Mutating a nanobody against a Pseudomonas Rap1a domain protein

The target is a Rap1a immunity protein domain-containing protein from Pseudomonas: MKAWIGAVALAGMASGNAMAVDGNQLLGWCKAALRTTDGMDKGTPTFGTGYCMATVSSVMDIVYGIGDELPQKYRACPPSVGISYAQGIRIVVKYLEDNPKTLQLESTVLTMAALRAAYPCTK

The starting nanobody, numbered sequentially along its chain, is: QVQLQESGGGLVQPGGSLRLSCAASGSLSGLYSVGWYRQVPGKERELVATIFRRGRADFADSARGRFTISRGNAKNTVYLQMNNLKPEDTAVYYCWSFRWSINGEETWGQGTQVTVSS

Predicted complex (target, then binder):
Amino acid sequence: MKAWIGAVALAGMASGNAMAVDGNQLLGWCKAALRTTDGMDKGTPTFGTGYCMATVSSVMDIVYGIGDELPQKYRACPPSVGISYAQGIRIVVKYLEDNPKTLQLESTVLTMAALRAAYPCTK
Amino acid sequence: QVQLQESGGGLVQPGGSLRLSCAASGSLSGLYSVGWYRQVPGKERELVATIFRRGRADFADSARGRFTISRGNAKNTVYLQMNNLKPEDTAVYYCWSFRWSINGEETWGQGTQVTVSS
Repeated sequence: MKAWIGAVALAGMASGNAMAVDGNQLLGWCKAALRTTDGMDKGTPTFGTGYCMATVSSVMDIVYGIGDELPQKYRACPPSVGISYAQGIRIVVKYLEDNPKTLQLESTVLTMAALRAAYPCTK
Repeated sequence: QVQLQESGGGLVQPGGSLRLSCAASGSLSGLYSVGWYRQVPGKERELVATIFRRGRADFADSARGRFTISRGNAKNTVYLQMNNLKPEDTAVYYCWSFRWSINGEETWGQGTQVTVSS
């Protein structure tokens, strides 16, 4: 007679609440995205590859695209000849691989850090 | 994909000035890098100047201090002002653009001749 009581409580809390994507997920998804942009996968987009492409391209648009209007701590100084989004993804992958102890941080924070580290401003 | 058309080339004496214009068939207000390359016969094209949006411009060492580049997004036009021209600036000048996209997309104009002759 406690059975009906004990069977319930499972997971009022476990709903898999939406957690921010971290660097571990971003790294895996961006490696997959590079296989698509390099022509190794004909473009069966997955959630992960879509997330990587959207995250990296959006942060690039902000940090590289309008960086001069941002506070100095967010600025980067890319070459004015331009950077493709695929190259931005390569920059992010390299940064994440080189900094494994930061991988618990949020994906957008790490993306910004990677893109800024690749092209720091000298001022 | 935009199409680019140059104008403003011609013959000028050393020390003179010339202004090149590049008209784009569409808006350059998105994430486009634009600029100018030049080619001397028998050599590869070389970068002269680039500009991204309204702020950051880069110049080849040979152009720095003598050339300026500007763009007006609303006008879909890019300008290269060339001052204190020298005979070694003689070349075909190409307008160039780069669209920030998955793999990047370059577009070239057809070129305009600049001749600096004494």

All structures and outcomes here are computed predictions, untested by experiment.

The first mutant combines R56I and D58H in CDR2 with N103H in CDR3, and the calculation strongly disfavors it. In the starting nanobody, Asp58 hydrogen-bonds to target Ser80, while Arg56 and Asn103 only graze the target. Losing that bond may matter, but the mutant cannot be placed reliably, so its contacts are unknown.

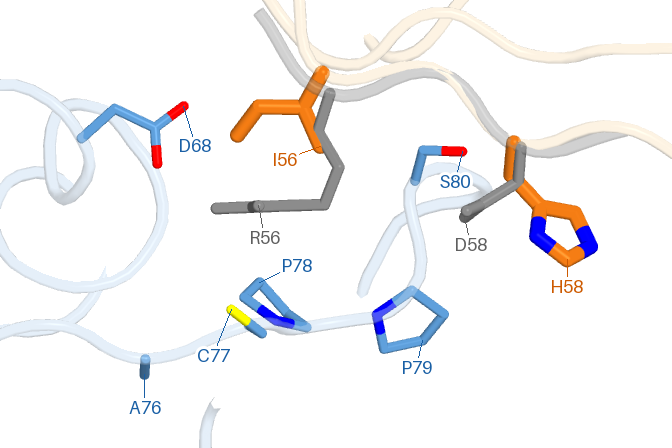
R56I and D58H are laid onto the earlier pose near target Asp68 and Ser80, with old side chains gray, new ones orange and target residues blue. Only one of the repeated predictions is pictured each time, with dashes for its possible hydrogen bonds; the text counts only contacts that most of the models share.

F98L, in CDR3, is also strongly disfavored against the starting design. Binder Phe98 lies against the target loop at Gly82, Ile83 and Ser84, and with leucine no dependable complex emerges. A flat ring probably covers this stretch better than a smaller, branched side chain.

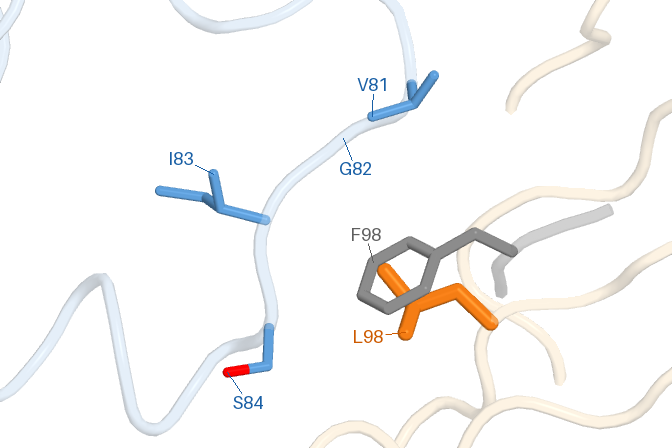
F98L is shown beside target Val81 through Ser84.

Mutating consecutive CDR3 residues with I102F, N103Y and G104L is heavily disfavored. Binder Ile102 touches target Thr37 and Tyr85 and shares a backbone hydrogen bond with Ala86, whereas Asn103 and Gly104 hardly reach the target. The mutant finds no clear pose, perhaps because the added bulk crowds or reshapes the loop.

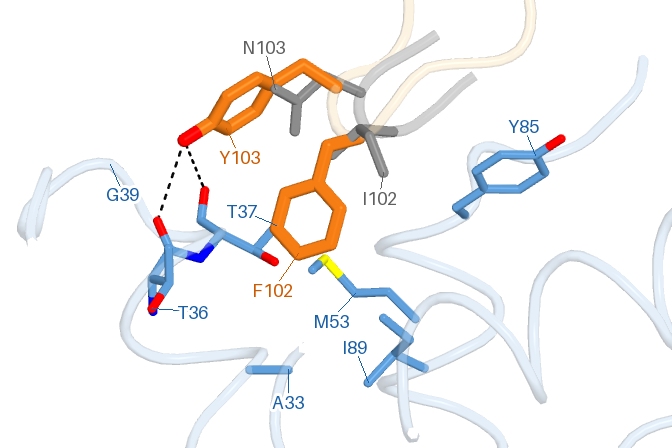
I102F and N103Y appear with target Thr37, Met53 and Tyr85.

The calculation sharply disfavors T50D with F98W and S101G, leaving the binding mode uncertain. Each replaces a contact residue: binder Thr50 meets target Ser80, Phe98 covers the target loop, and Ser101 pairs its backbone with target Tyr85. A buried charge, an oversized ring or a looser backbone could each be responsible.

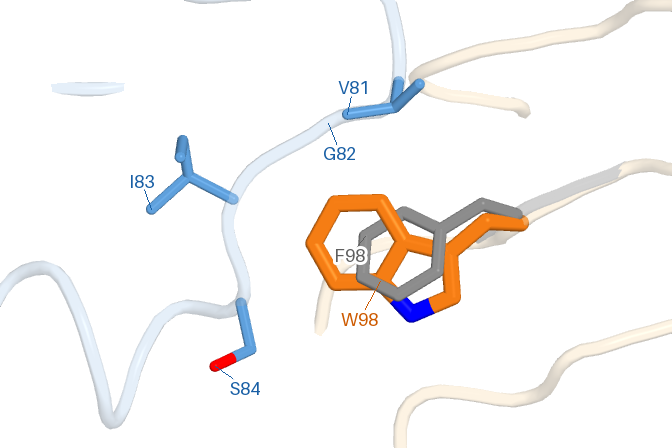
F98W is laid onto the earlier pose beside target Val81 through Ser84.

W100F, in CDR3, is favored and becomes the running best. Binder Trp100 contacts target Met60, Tyr64, Gly82 and Tyr85, and phenylalanine keeps all but Met60. Elsewhere, binder Phe52 gains contact with target Tyr64, and Ile102 with target Met53. The smaller ring may let the surrounding loops settle closer.

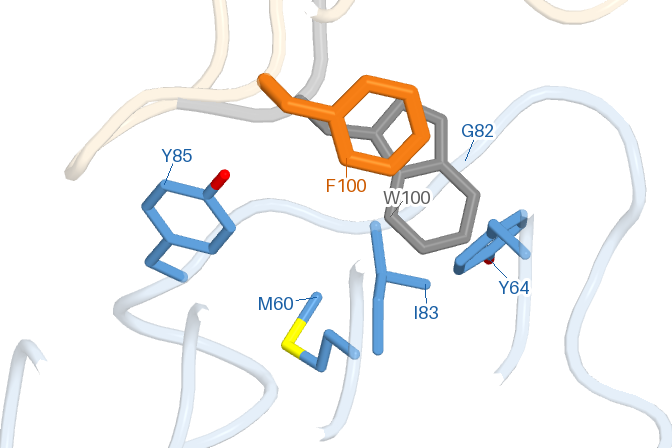
W100F is shown among target Met60, Tyr64, Gly82 and Tyr85.

Adding R56L, W96V and N103Y is strongly disfavored. In the running best, binder Arg56 now forms a salt bridge with target Asp68, and Trp96 rests on target Val81. Leucine cannot make that bridge and valine offers less surface, which may explain why no convincing complex forms.

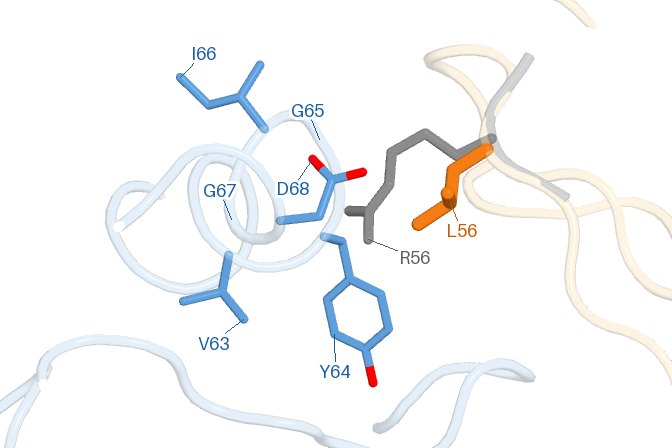
R56L is laid onto the earlier pose near target Tyr64 and Asp68.

Together, R56I, F98Y and I102H are disfavored by a wide margin. They remove the charge facing target Asp68, add a hydroxyl to the ring on the target loop, and bring a polar group to the site by target Thr37, Met53 and Tyr85. With no trustworthy pose, any could be at fault.

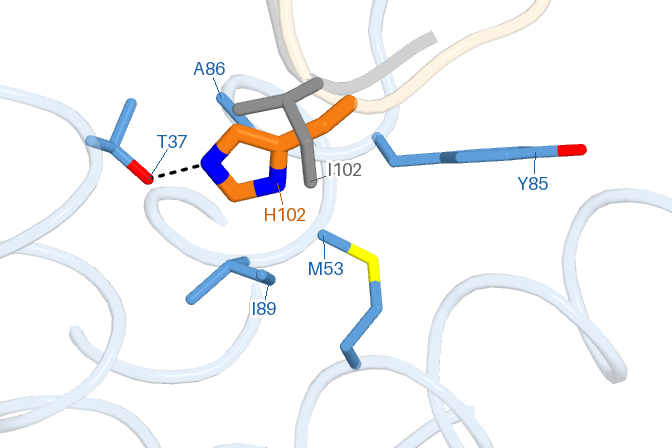
I102H appears near target Thr37, Met53 and Tyr85.

The calculation favors L31Q and S33I in CDR1 with W96Y in CDR3, and all three join the running best. Binder Ser33 only brushes the target loop, whereas Ile33 packs against target Tyr64 and Val81. Tyr96 keeps tryptophan's contact with Val81 and adds a hydrogen bond to its backbone. Binder Tyr37 also reaches Val81, and Phe100 reaches target Met60. These gains seem to outweigh Gln31 giving up leucine's contact with target Asp61, though no single mutation can be credited.

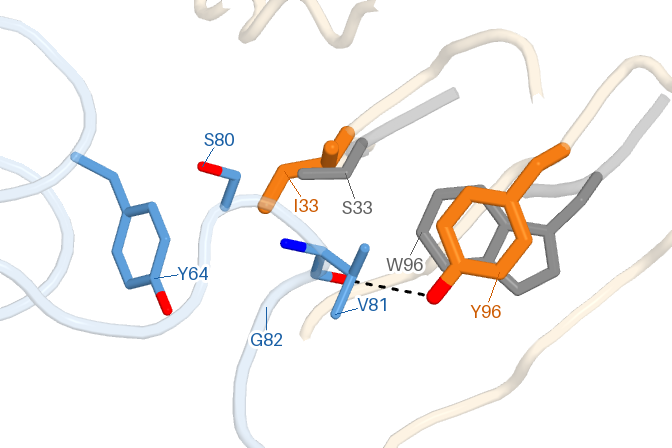
S33I and W96Y are shown with target Tyr64, Ser80 and Val81.

A mutant carrying I33N, R54G and E106Q is heavily disfavored and has no reliable pose. Binder Arg54 and Glu106 make no lasting target contact, so the obvious suspect is the loss of Ile33 against target Tyr64 and Val81.

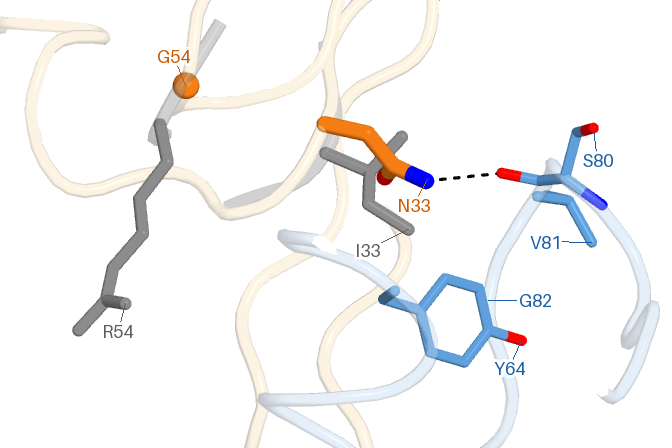
I33N and R54G appear with target Tyr64, Ser80 and Val81.

I33N alone is disfavored, though less severely. Asn33 hydrogen-bonds to the backbone of target Ser80 but gives up the packing on Tyr64 and Val81. Binder Phe52 shifts from target Gly65 to Ser80, while binder Tyr37 and Asp58 lose packing contacts. Nonpolar coverage appears more useful here than the new bond. The milder result suggests that R54G or E106Q added to the previous loss.

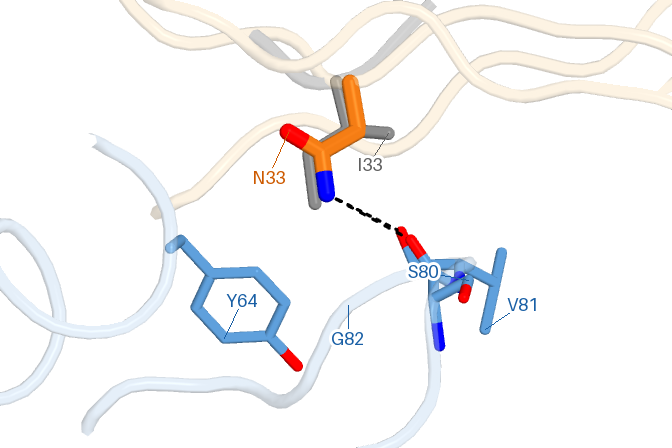
I33N is shown beside target Tyr64, Ser80 and Val81.

For F100E, the outcome is strongly disfavored. Binder Phe100 nestles among target Met60, Tyr64, Gly82 and Tyr85. Glutamate loses that packing and puts a negative charge close to target Asp61, so repulsion probably compounds the loss of the ring.

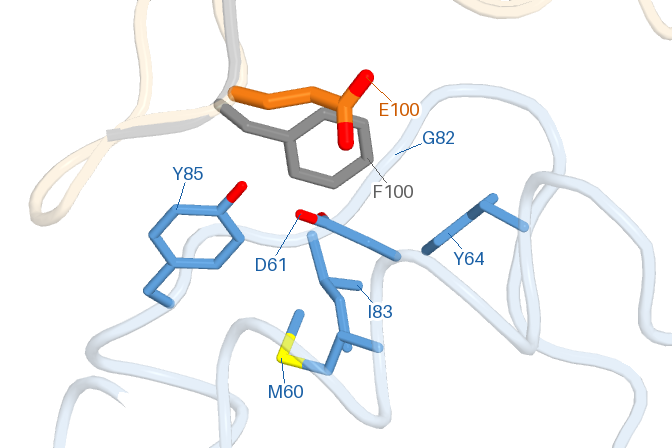
F100E appears among target Met60, Asp61, Tyr64 and Tyr85.

The combination of Q31N, R54G and I102L is favored and carried forward as the running best. Where binder Gln31 merely skims target Tyr85, the shorter Asn31 hydrogen-bonds to both Asp61 and Tyr85. Leu102 trades packing on target Thr37 for Ala86, keeping Met53 and the backbone bond, while position 54 still has no steady contact. In the framework, Tyr37 gains a hydrogen bond to the target's Val81 backbone, and Leu47 meets target Ser80. The new bonds plausibly help, but the mutations are not separated.

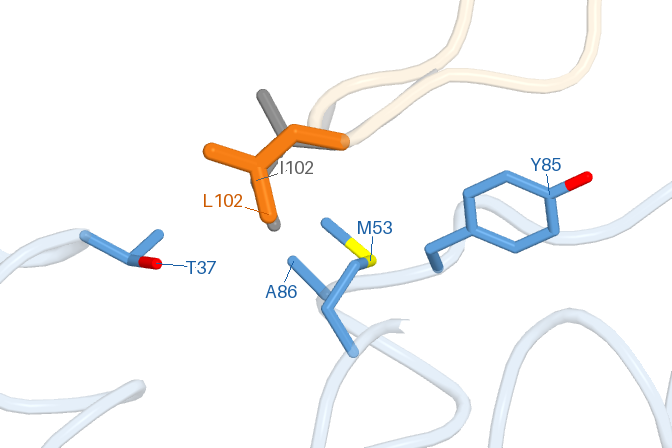
I102L is shown with target Thr37, Met53 and Ala86.

Introducing F98Y, N103H and G104P is sharply disfavored, and no settled pose results. Binder Phe98 now covers target Val81, Gly82 and Ile83, while the other two residues are peripheral. The hydroxyl may fit poorly, or proline may distort CDR3.

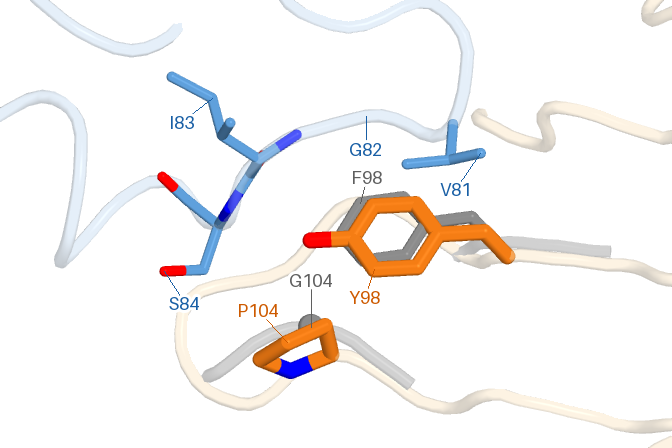
F98Y and G104P appear beside target Val81 through Ser84.

The reversion L102I is neither favored nor disfavored, so leucine stays. Isoleucine keeps the contacts with target Met53 and Ala86 and regains Thr37. Since either isomer serves, the earlier improvement probably came from Q31N, R54G or both.

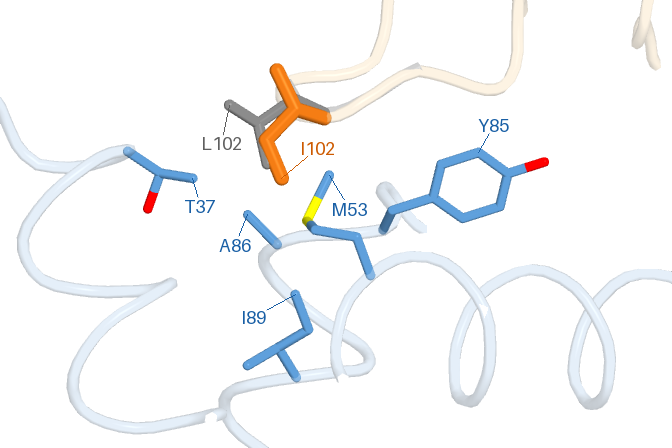
L102I is shown near target Thr37, Met53 and Ala86.

The calculation strongly disfavors Y96W with S101G and L102S, and cannot place the mutant with confidence. Tryptophan lacks the hydroxyl that likely bonds to target Val81, though earlier designs tolerate it. Glycine may loosen the backbone pairing with target Tyr85, and serine offers little surface to target Met53.

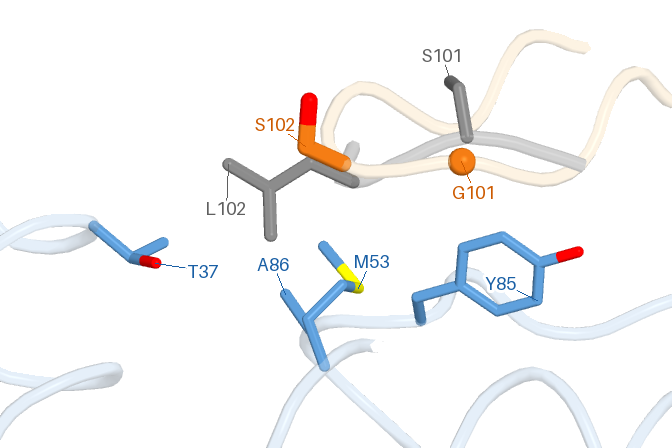
L102S and S101G are laid onto the earlier pose near target Met53, Tyr85 and Ala86.

Also heavily disfavored is the set N31Y, F98Y and L102Q, whose pose is unresolved. It replaces the amide bonded to target Asp61 and Tyr85 and puts a polar side chain by target Met53. Every mutant containing F98Y has fared badly, but always alongside other mutations.

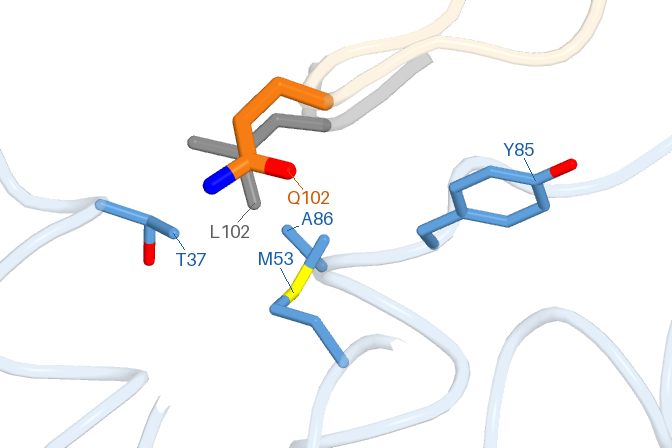
L102Q appears with target Thr37, Met53 and Ala86.

F100Y is strongly disfavored. Binder Phe100 sits against target Tyr64, Gly82 and Tyr85, and adding just a hydroxyl leaves no credible pose. The larger tryptophan is tolerated in the starting design, so the trouble is probably a polar group at the ring's tip rather than overall size.

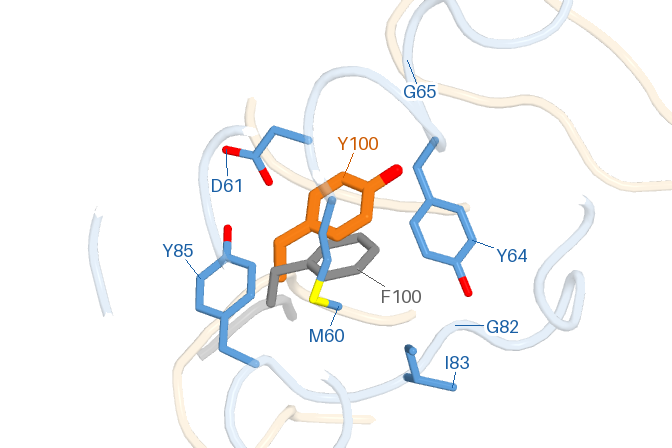
F100Y is shown among target Asp61, Tyr64, Gly82 and Tyr85.

The overall best design carries L31N, S33I, R54G, W96Y, W100F and I102L: QVQLQESGGGLVQPGGSLRLSCAASGSLSGNYIVGWYRQVPGKERELVATIFRGGRADFADSARGRFTISRGNAKNTVYLQMNNLKPEDTAVYYCYSFRFSLNGEETWGQGTQVTVSS

The calculation strongly favors it over the start, although its predicted interface is only moderately confident.

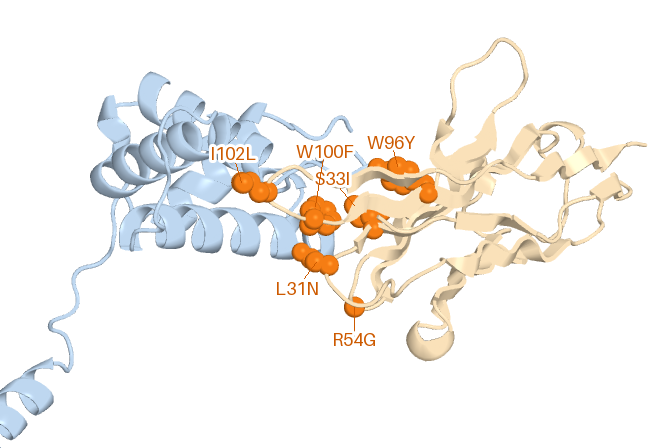
The final complex has the target in pale blue, the binder in pale orange and side chains that differ from the start as orange spheres.

The predictions favor a binder that covers the target's Ser80 to Ser84 loop and the helical residues Tyr64 and Tyr85 with closely fitting, mostly nonpolar side chains. Single mutations give the firmest lessons: phenylalanine at binder positions 98 and 100, isoleucine at 33, and either leucine or isoleucine at 102, against target Met53.

The modelled polar contacts are less well tested. They suggest a short amide at binder position 31 for target Asp61 and Tyr85, tyrosines at 37 and 96 for the Val81 backbone, arginine at 56 for Asp68, and aspartate at 58 for Ser80. The backbones of binder residues 101 and 102 pair with target Tyr85 and Ala86.

The predictions argue against glutamate or tyrosine at binder position 100, leucine at 98 and asparagine at 33. More tentatively, from combined mutants only, they discourage removing Arg56, enlarging Phe98, and placing glycine at 101, polar side chains at 102 or bulkier residues at 103 and 104.